# Fitting a minibinder to a bacterial thioesterase domain

Our target is a bacterial thioesterase domain-containing protein. The site is a stretch of beta strands and an adjoining loop, and against it lies a helical minibinder of 78 residues.

The target: MRVRELPHPCRSGISAHHSVSETTPMTDFEARDLTEGLNGFLGFRLIDWREGFARIAVDIEERHKNRQGGLHGGVTASLIDAATGFCGVYEPDPEKRRGNVTVSLNVNFVGRAKGSTLICTARVIRAGRRIYFAGAEVHDEHENLVASAEAVYAYVDRDAQRRPAS

The starting binder: SKLTPEELASVKAGLAHLQGVQPDASKAEKRKALKEVIAGQKSPAVKQLAQAAFDADEDPDELVLRFIAFLEYMIANQ

The two are predicted to dock like this:
């Protein structure tokens, strides 16, 4: 099986810890999205986040498996949703950063993970004022292709994503 | 994402159609071309994603460019 790589360079061999201070400018909102709710429960880690690009990983554990011991497809889909969502909202100026919502997500489950880590690499294909297209691939740490995906997201104001103060 | 030969042909035809749209074509002409491209897609996934982007009701000048990039992406990732 040929390993597919996105054309954007990745920092293989470099842990997210070594690159965090320069490549992951998160606000309180994005920190909660990674540490709370479904993303936090599943254990997603942001590895790389740059203009039009995101890489998110998860270590496969028992809570990610179905009754037959295989990886649950919903975990893979959730990882893709997180990565394709993050890739479109990178902005170094926190005051200009927008939120987004998933409009459409197509996931192609093409192979089985043979390792113990899933890595989703997502990139913006083309962004506009209101929406962006994104593409993504999920590999294990042995570069086996597990899934590919295409998505459409809509940008929203971050205030629109917050509950009213009342 | 693996398209069938028929689906891939419809993507390539859609790309060619949009590349033939003149840069100074009216917004109405561009919107019509986008609708024709969506209608011509044989892949339900490509049609669904394209329709979702079209329904965002963005400037047709920009949307033509986004569709071109998306269709090119689909061709390249076979």
């Amino acid at each position: 099986m040929r390993v597919r790589e996105l054309p954007h360079p990745c920092r293989s061999g470099i842990s997210a810890h070594h690159s965090v201070s320069e490549t992951t400018p998160m606000t309180d909102f994005e920190a909660r999205d990674l540490t709370e709710g479904l993303n936090g429960f599943l254990g997603f880690r942001l590895i790389d986040w740059r203009e039009g690009f995101a890489r998110i990983a998860v270590d496969i554990e028992e809570r990610h498996k179905n009754r037959q011991g295989g990886l649950h497809g919903g975990v893979t889909a959730s990882l893709i949703d997180a990565a394709t969502g993050f890739c479109g909202v990178y902005e170094p100026d926190p005051e200009k950063r927008r939120g987004n919502v998933t409009v459409s997500l197509n996931v192609n489950f093409v192979g089985r993970a043979k390792g113990s880590t899933l890595i989703c690499t997502a990139r913006v294909i083309r962004a506009g004022r209101r929406i962006y297209f994104a593409g993504a691939e999920v590999h294990d740490e042995h570069e086996n292709l597990v899934a590919s995906a295409e998505a459409v997201y809509a940008y929203v104001d971050r205030d629109a994503q917050r509950r009213p103060a009342s | 994402s693996k398209l069938t030969p028929e689906e891939l042909a419809s993507v390539k035809a859609g790309l060619a159609h949009l590349q033939g749209v003149q840069p100074d074509a009216s917004k109405a002409e561009k919107r019509k071309a986008l609708k024709e491209v969506i209608a011509g897609q044989k892949s339900p996934a490509v049609k669904q994603l394209a329709q979702a982007a079209f329904d965002a009701d963005e400037d047709p000048d920009e949307l033509v460019l986004r569709f071109i990039a998306f269709l090119e992406y689909m061709i390249a990732n076979q």

All structures and binding effects here are computed, and none has been tested at the bench.

## The face around target F133 and E150

We begin with M to K at binder position 74, where the methionine in helix 4 rests against target E150. The mutant is predicted to be about equivalent to the start, which remains the running best. Lysine forms a salt bridge with E150, but packing on target N106 and G135 is lost elsewhere, perhaps cancelling the gain.

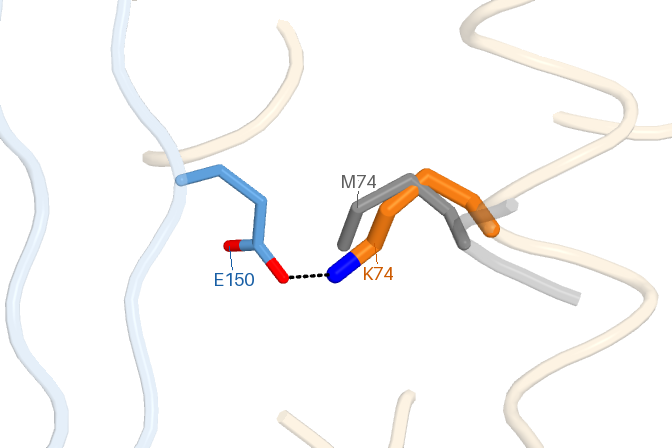
M to K at position 74 beside target E150, with the old side chain gray, the new one orange and target residues blue. Dashes in these pictures mark polar contacts in a single prediction; the text goes by what most predictions agree on, which may be fewer bonds.

Now take F to W at position 70, whose ring lies against target F133 and E150. The binder is expected to bind far less readily. No reliable bound arrangement emerges; the larger ring may not fit.

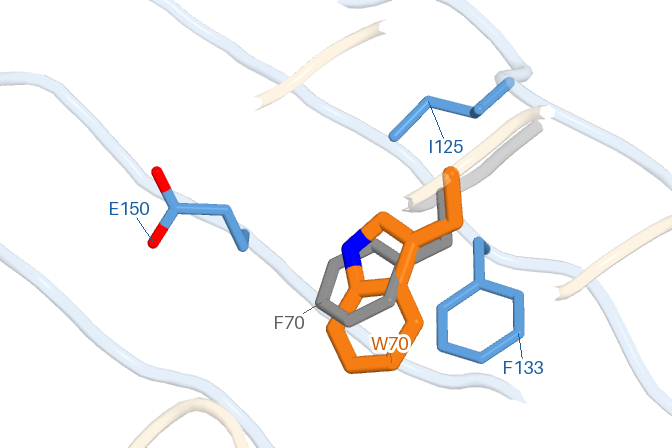
W replacing F at position 70, overlaid on the earlier pose, with target I125, F133 and E150.

At that same contact, consider F to R at position 70. Following this replacement, predicted binding is greatly reduced. Again the binder cannot be placed with confidence. The two mutants suggest that both the size and the nonpolar character of phenylalanine matter, and it stays.

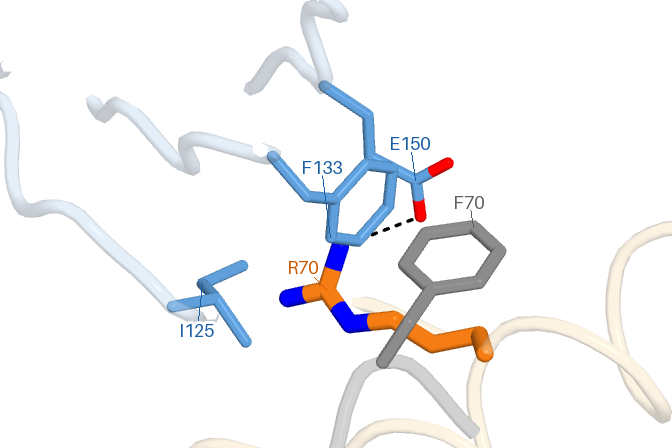
F to R at position 70, with target I125, F133 and E150.

On helix 3 we have A to Y at position 53, where alanine touches target F133. Against the running best, the prediction is far worse, and we keep alanine. There is no trustworthy pose to inspect, but tyrosine plausibly needs more room than the strands allow.

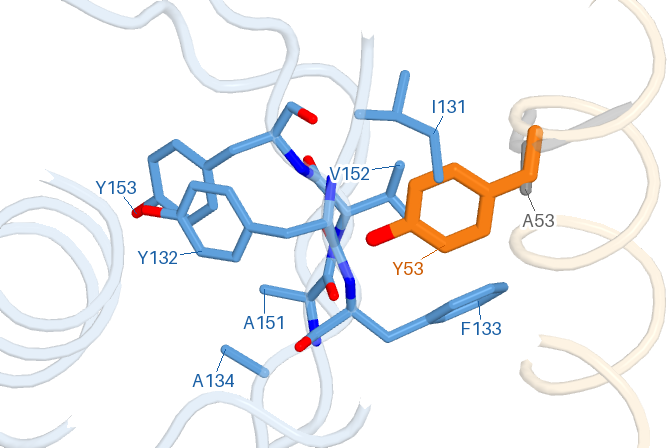
A to Y at position 53, overlaid on the earlier pose, near target I131, F133 and V152.

## Around the target's arginine-rich loop

Next is E to D at position 58, in a binder loop. The glutamate leans on target R130 and hydrogen-bonds to the backbone of R130 and I131. The binder is now predicted to bind more readily, and this becomes the running best. Aspartate only grazes R130, but binder D57 now meets that arginine, binder D59 pairs with target R129, and binder L63 reaches target I131. The shorter side chain may let its neighbors settle closer.

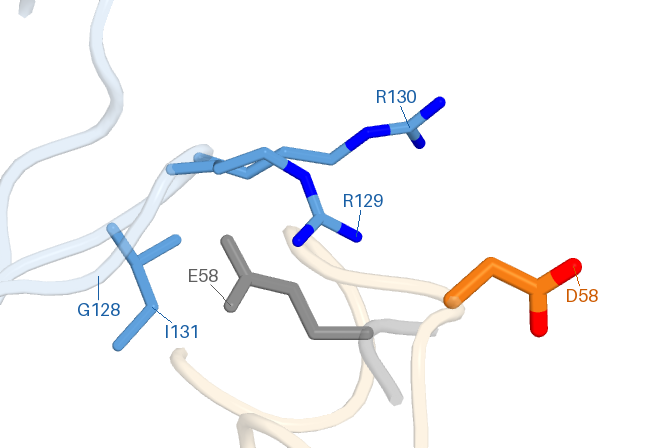
E to D at position 58, with target G128 through I131.

Then comes R to W at position 66. This helix 4 arginine contacts target R126, A127, G128, I131 and F133, with a hydrogen bond to the A127 backbone. Predicted binding is enhanced, and we carry tryptophan forward. It lies against target R126, I131, Y132, F133 and V152, while binder A53 loses some packing. It probably helps by covering nonpolar surface and removing a positive charge beside R126.

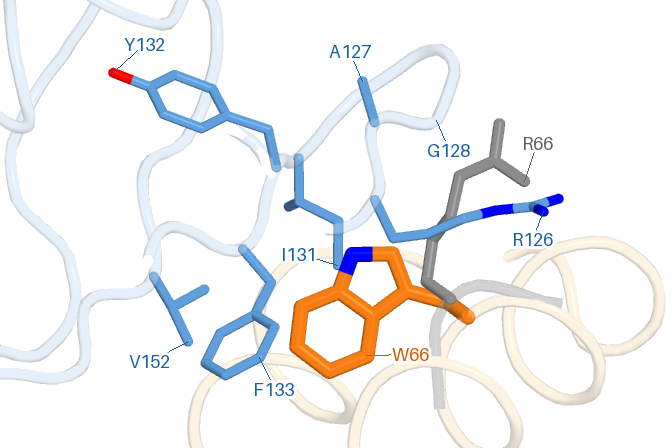
R to W at position 66, near target R126, I131, Y132, F133 and V152.

We return to helix 3 for A to S at position 53, where alanine now just brushes target I131 and V152. The mutant is computed to be far worse than the running best, with no convincing pose. Taken with tyrosine, this suggests a position that needs to be both small and nonpolar.

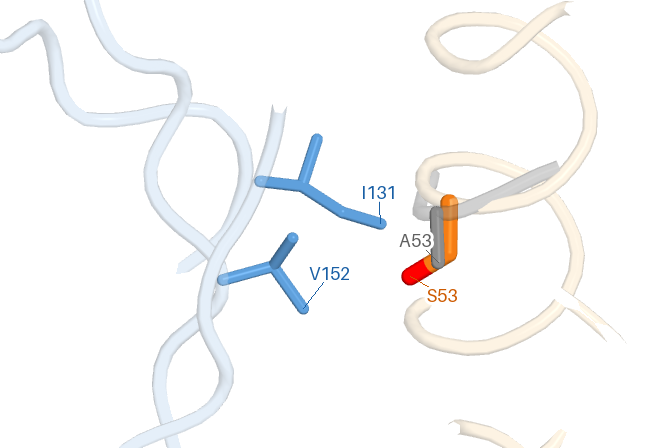
A to S at position 53, overlaid on the earlier pose, with target I131 and V152.

What about E to W at position 62? The glutamate sits against target G128 and R129, hydrogen-bonding to the R129 backbone. This binder is expected to bind much less readily, so glutamate stays. The mutant's placement is uncertain, but a bulky ring may be unable to reproduce that hold on the loop.

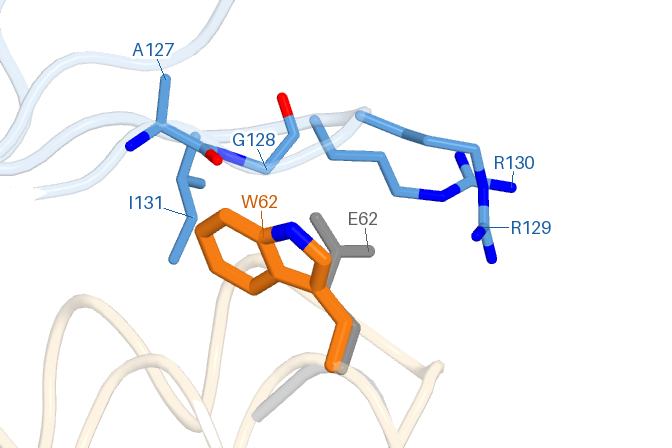
E to W at position 62, overlaid on the earlier pose, with target A127 through I131.

With D to G at position 59, we change a loop residue that currently has no stable contact with the target. Predicted binding falls sharply, and we keep aspartate. Glycine makes no stable contact either. Some packing appears elsewhere, but binder D57 leaves target R130 and I131, and binder D58 loses the salt bridge it has by now formed with R130. Added flexibility may unsettle the binder's loop.

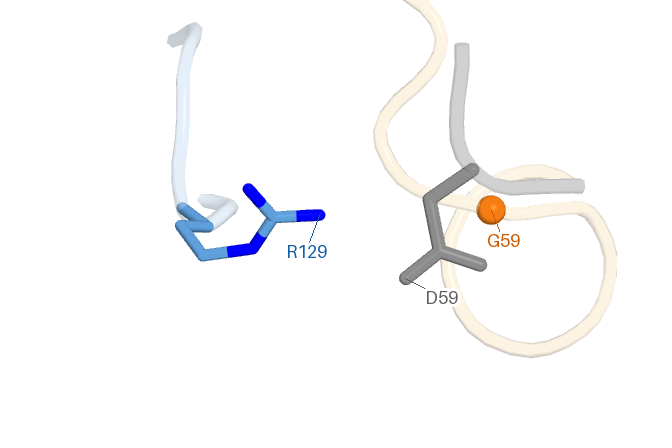
D to G at position 59, with target R129.

## Where the helices meet the strands and loop

Consider A to D at position 69, where alanine rests on target R126. The prediction is worse than for the running best. Aspartate keeps that contact and adds a salt bridge to R126, so the contacts do not explain the result.

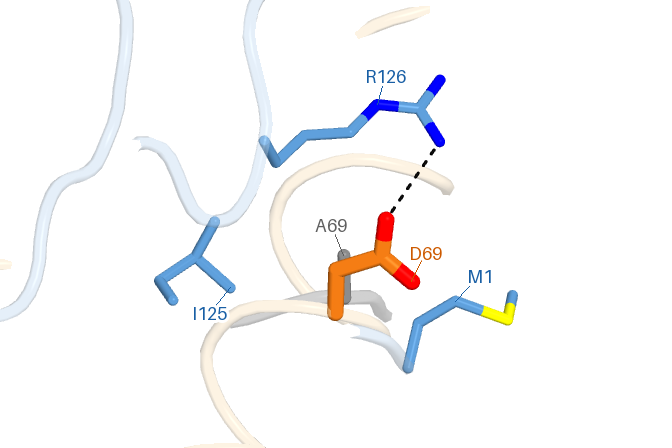
A to D at position 69, near target I125 and R126.

Next, A to M at position 56, a helix 3 residue in faint contact with target V103, R130 and I131. The binder is predicted to bind less readily, and alanine remains. Methionine settles against V103 and I131, and its backbone hydrogen-bonds to R130. However, binder D57 loses its packing, and binder D58 trades its salt bridge for packing and bonds to the target backbone, apparently a poor exchange.

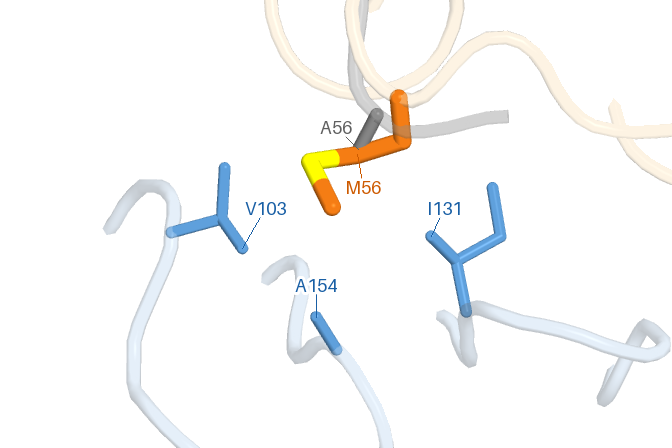
A to M at position 56, with target V103, I131 and A154.

One turn away is A to Q at position 52, where alanine lightly touches target V103 and S104. After this replacement, modelled binding is greatly reduced, so we set it aside. Glutamine contacts V103 and hydrogen-bonds to S104, but the same D57 packing and D58 salt bridge disappear from the binder's loop. Extra bulk here may shift that loop.

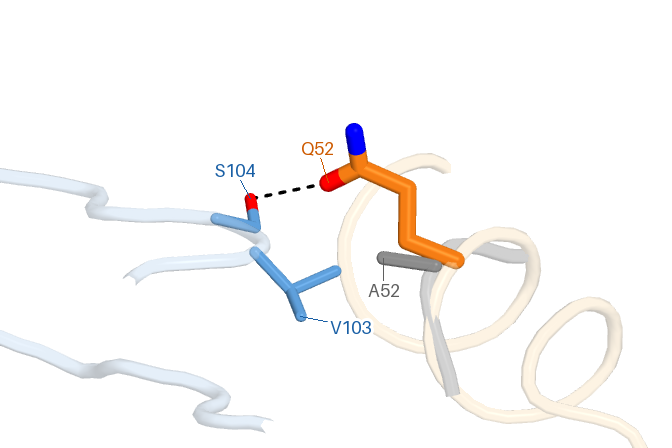
A to Q at position 52, with target V103 and S104.

Now E to Y at position 62, again replacing the glutamate that holds target G128 and R129. The mutant is predicted to be far worse than the running best and yields no dependable pose. Both aromatic replacements suggest that this loop prefers a slender, acidic partner.

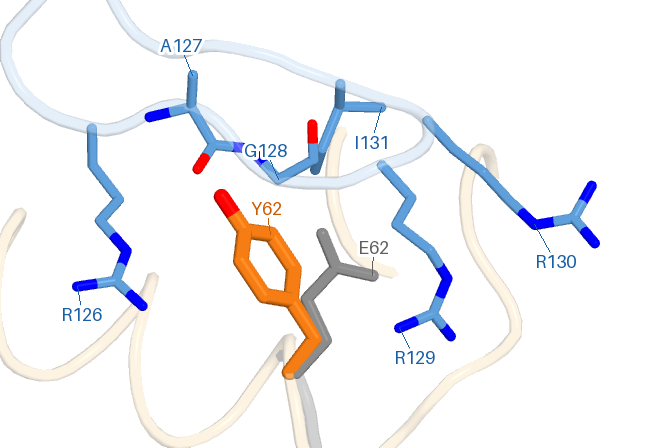
E to Y at position 62, overlaid on the earlier pose, with target R126 through I131.

Here two replacements come together: L to D at position 65 and W to L at position 66. Leucine 65 scarcely reaches target R126, while the tryptophan covers target R126, I131, Y132, F133 and V152. The binder is expected to bind more readily, and both replacements enter the running best. Binder D65 forms a salt bridge with R126, and binder L66 fits against target R126, A127, I131 and F133. Contacts with target S148, N106 and A151 also return. Charge pairing and a smaller nonpolar side chain may both help, but we cannot separate their effects.

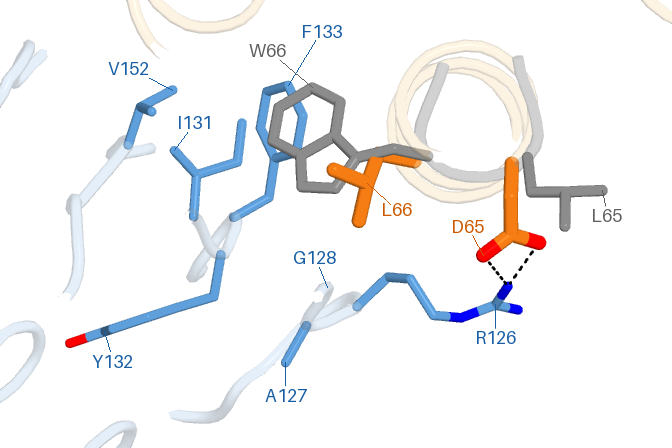
L to D at position 65 and W to L at position 66, near target R126, A127, I131 and F133.

In the binder's loop, take D to Q at position 57, which lies against target R130 and I131. Predicted binding is essentially unaltered, and aspartate stays. Glutamine keeps both contacts, suggesting that the charge here is dispensable.

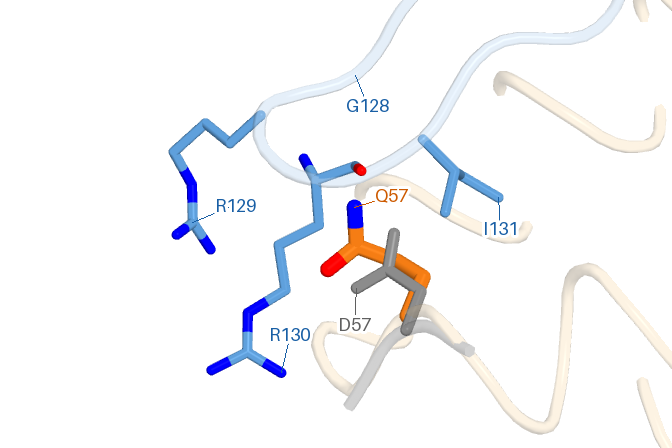
D to Q at position 57, with target G128 through I131.

On helix 3, L to R at position 49 replaces a leucine touching target S104, E150, A151 and V152. The prediction is about level with the running best, which we retain. Arginine keeps most of that packing, reaches target N106 and hydrogen-bonds to S104. Binder A45 and Q48 lose their contacts with those two residues, so the gains and losses may balance.

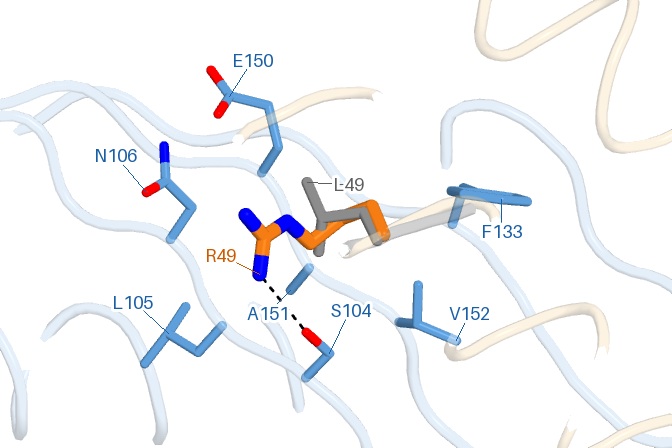
L to R at position 49, near target S104, N106, E150 and V152.

## The whole interface

The best design overall carries E to D at position 58, L to D at position 65 and R to L at position 66. It is predicted to bind far better than the start, with a confidently modelled interface.

Its sequence: SKLTPEELASVKAGLAHLQGVQPDASKAEKRKALKEVIAGQKSPAVKQLAQAAFDADDDPDELVDLFIAFLEYMIANQ

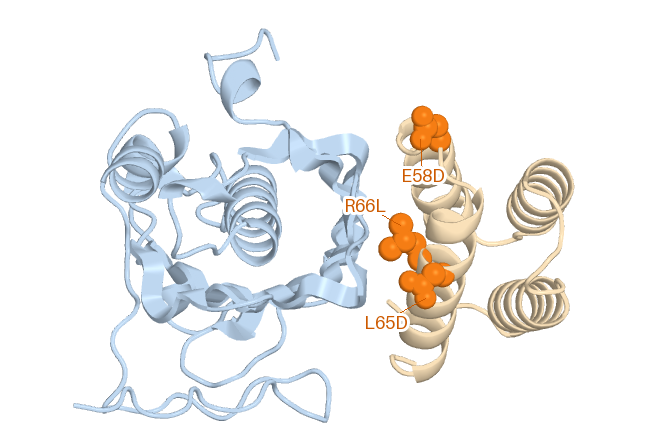
The final complex, with the target pale blue, the binder pale orange and side chains that differ from the start as orange spheres.

So what does this target want? The predictions favor moderately sized nonpolar side chains over the strands: binder L49, L66 and F70, covering the surface around target I131, F133, E150 and V152. Toward the arginines they favor acids, with binder D58 pairing with target R130, binder D65 with target R126, and binder E62 holding the backbone of the target's loop. Positions 49, 57 and 74 each tolerate the one alternative tried.

The predictions also favor keeping alanine at binder positions 52, 53, 56 and 69, and avoiding aromatic rings at 62, tryptophan or arginine at 70, and glycine at 59. An added salt bridge or hydrogen bond does not by itself improve predicted binding, so weigh it against what happens to the rest of the interface.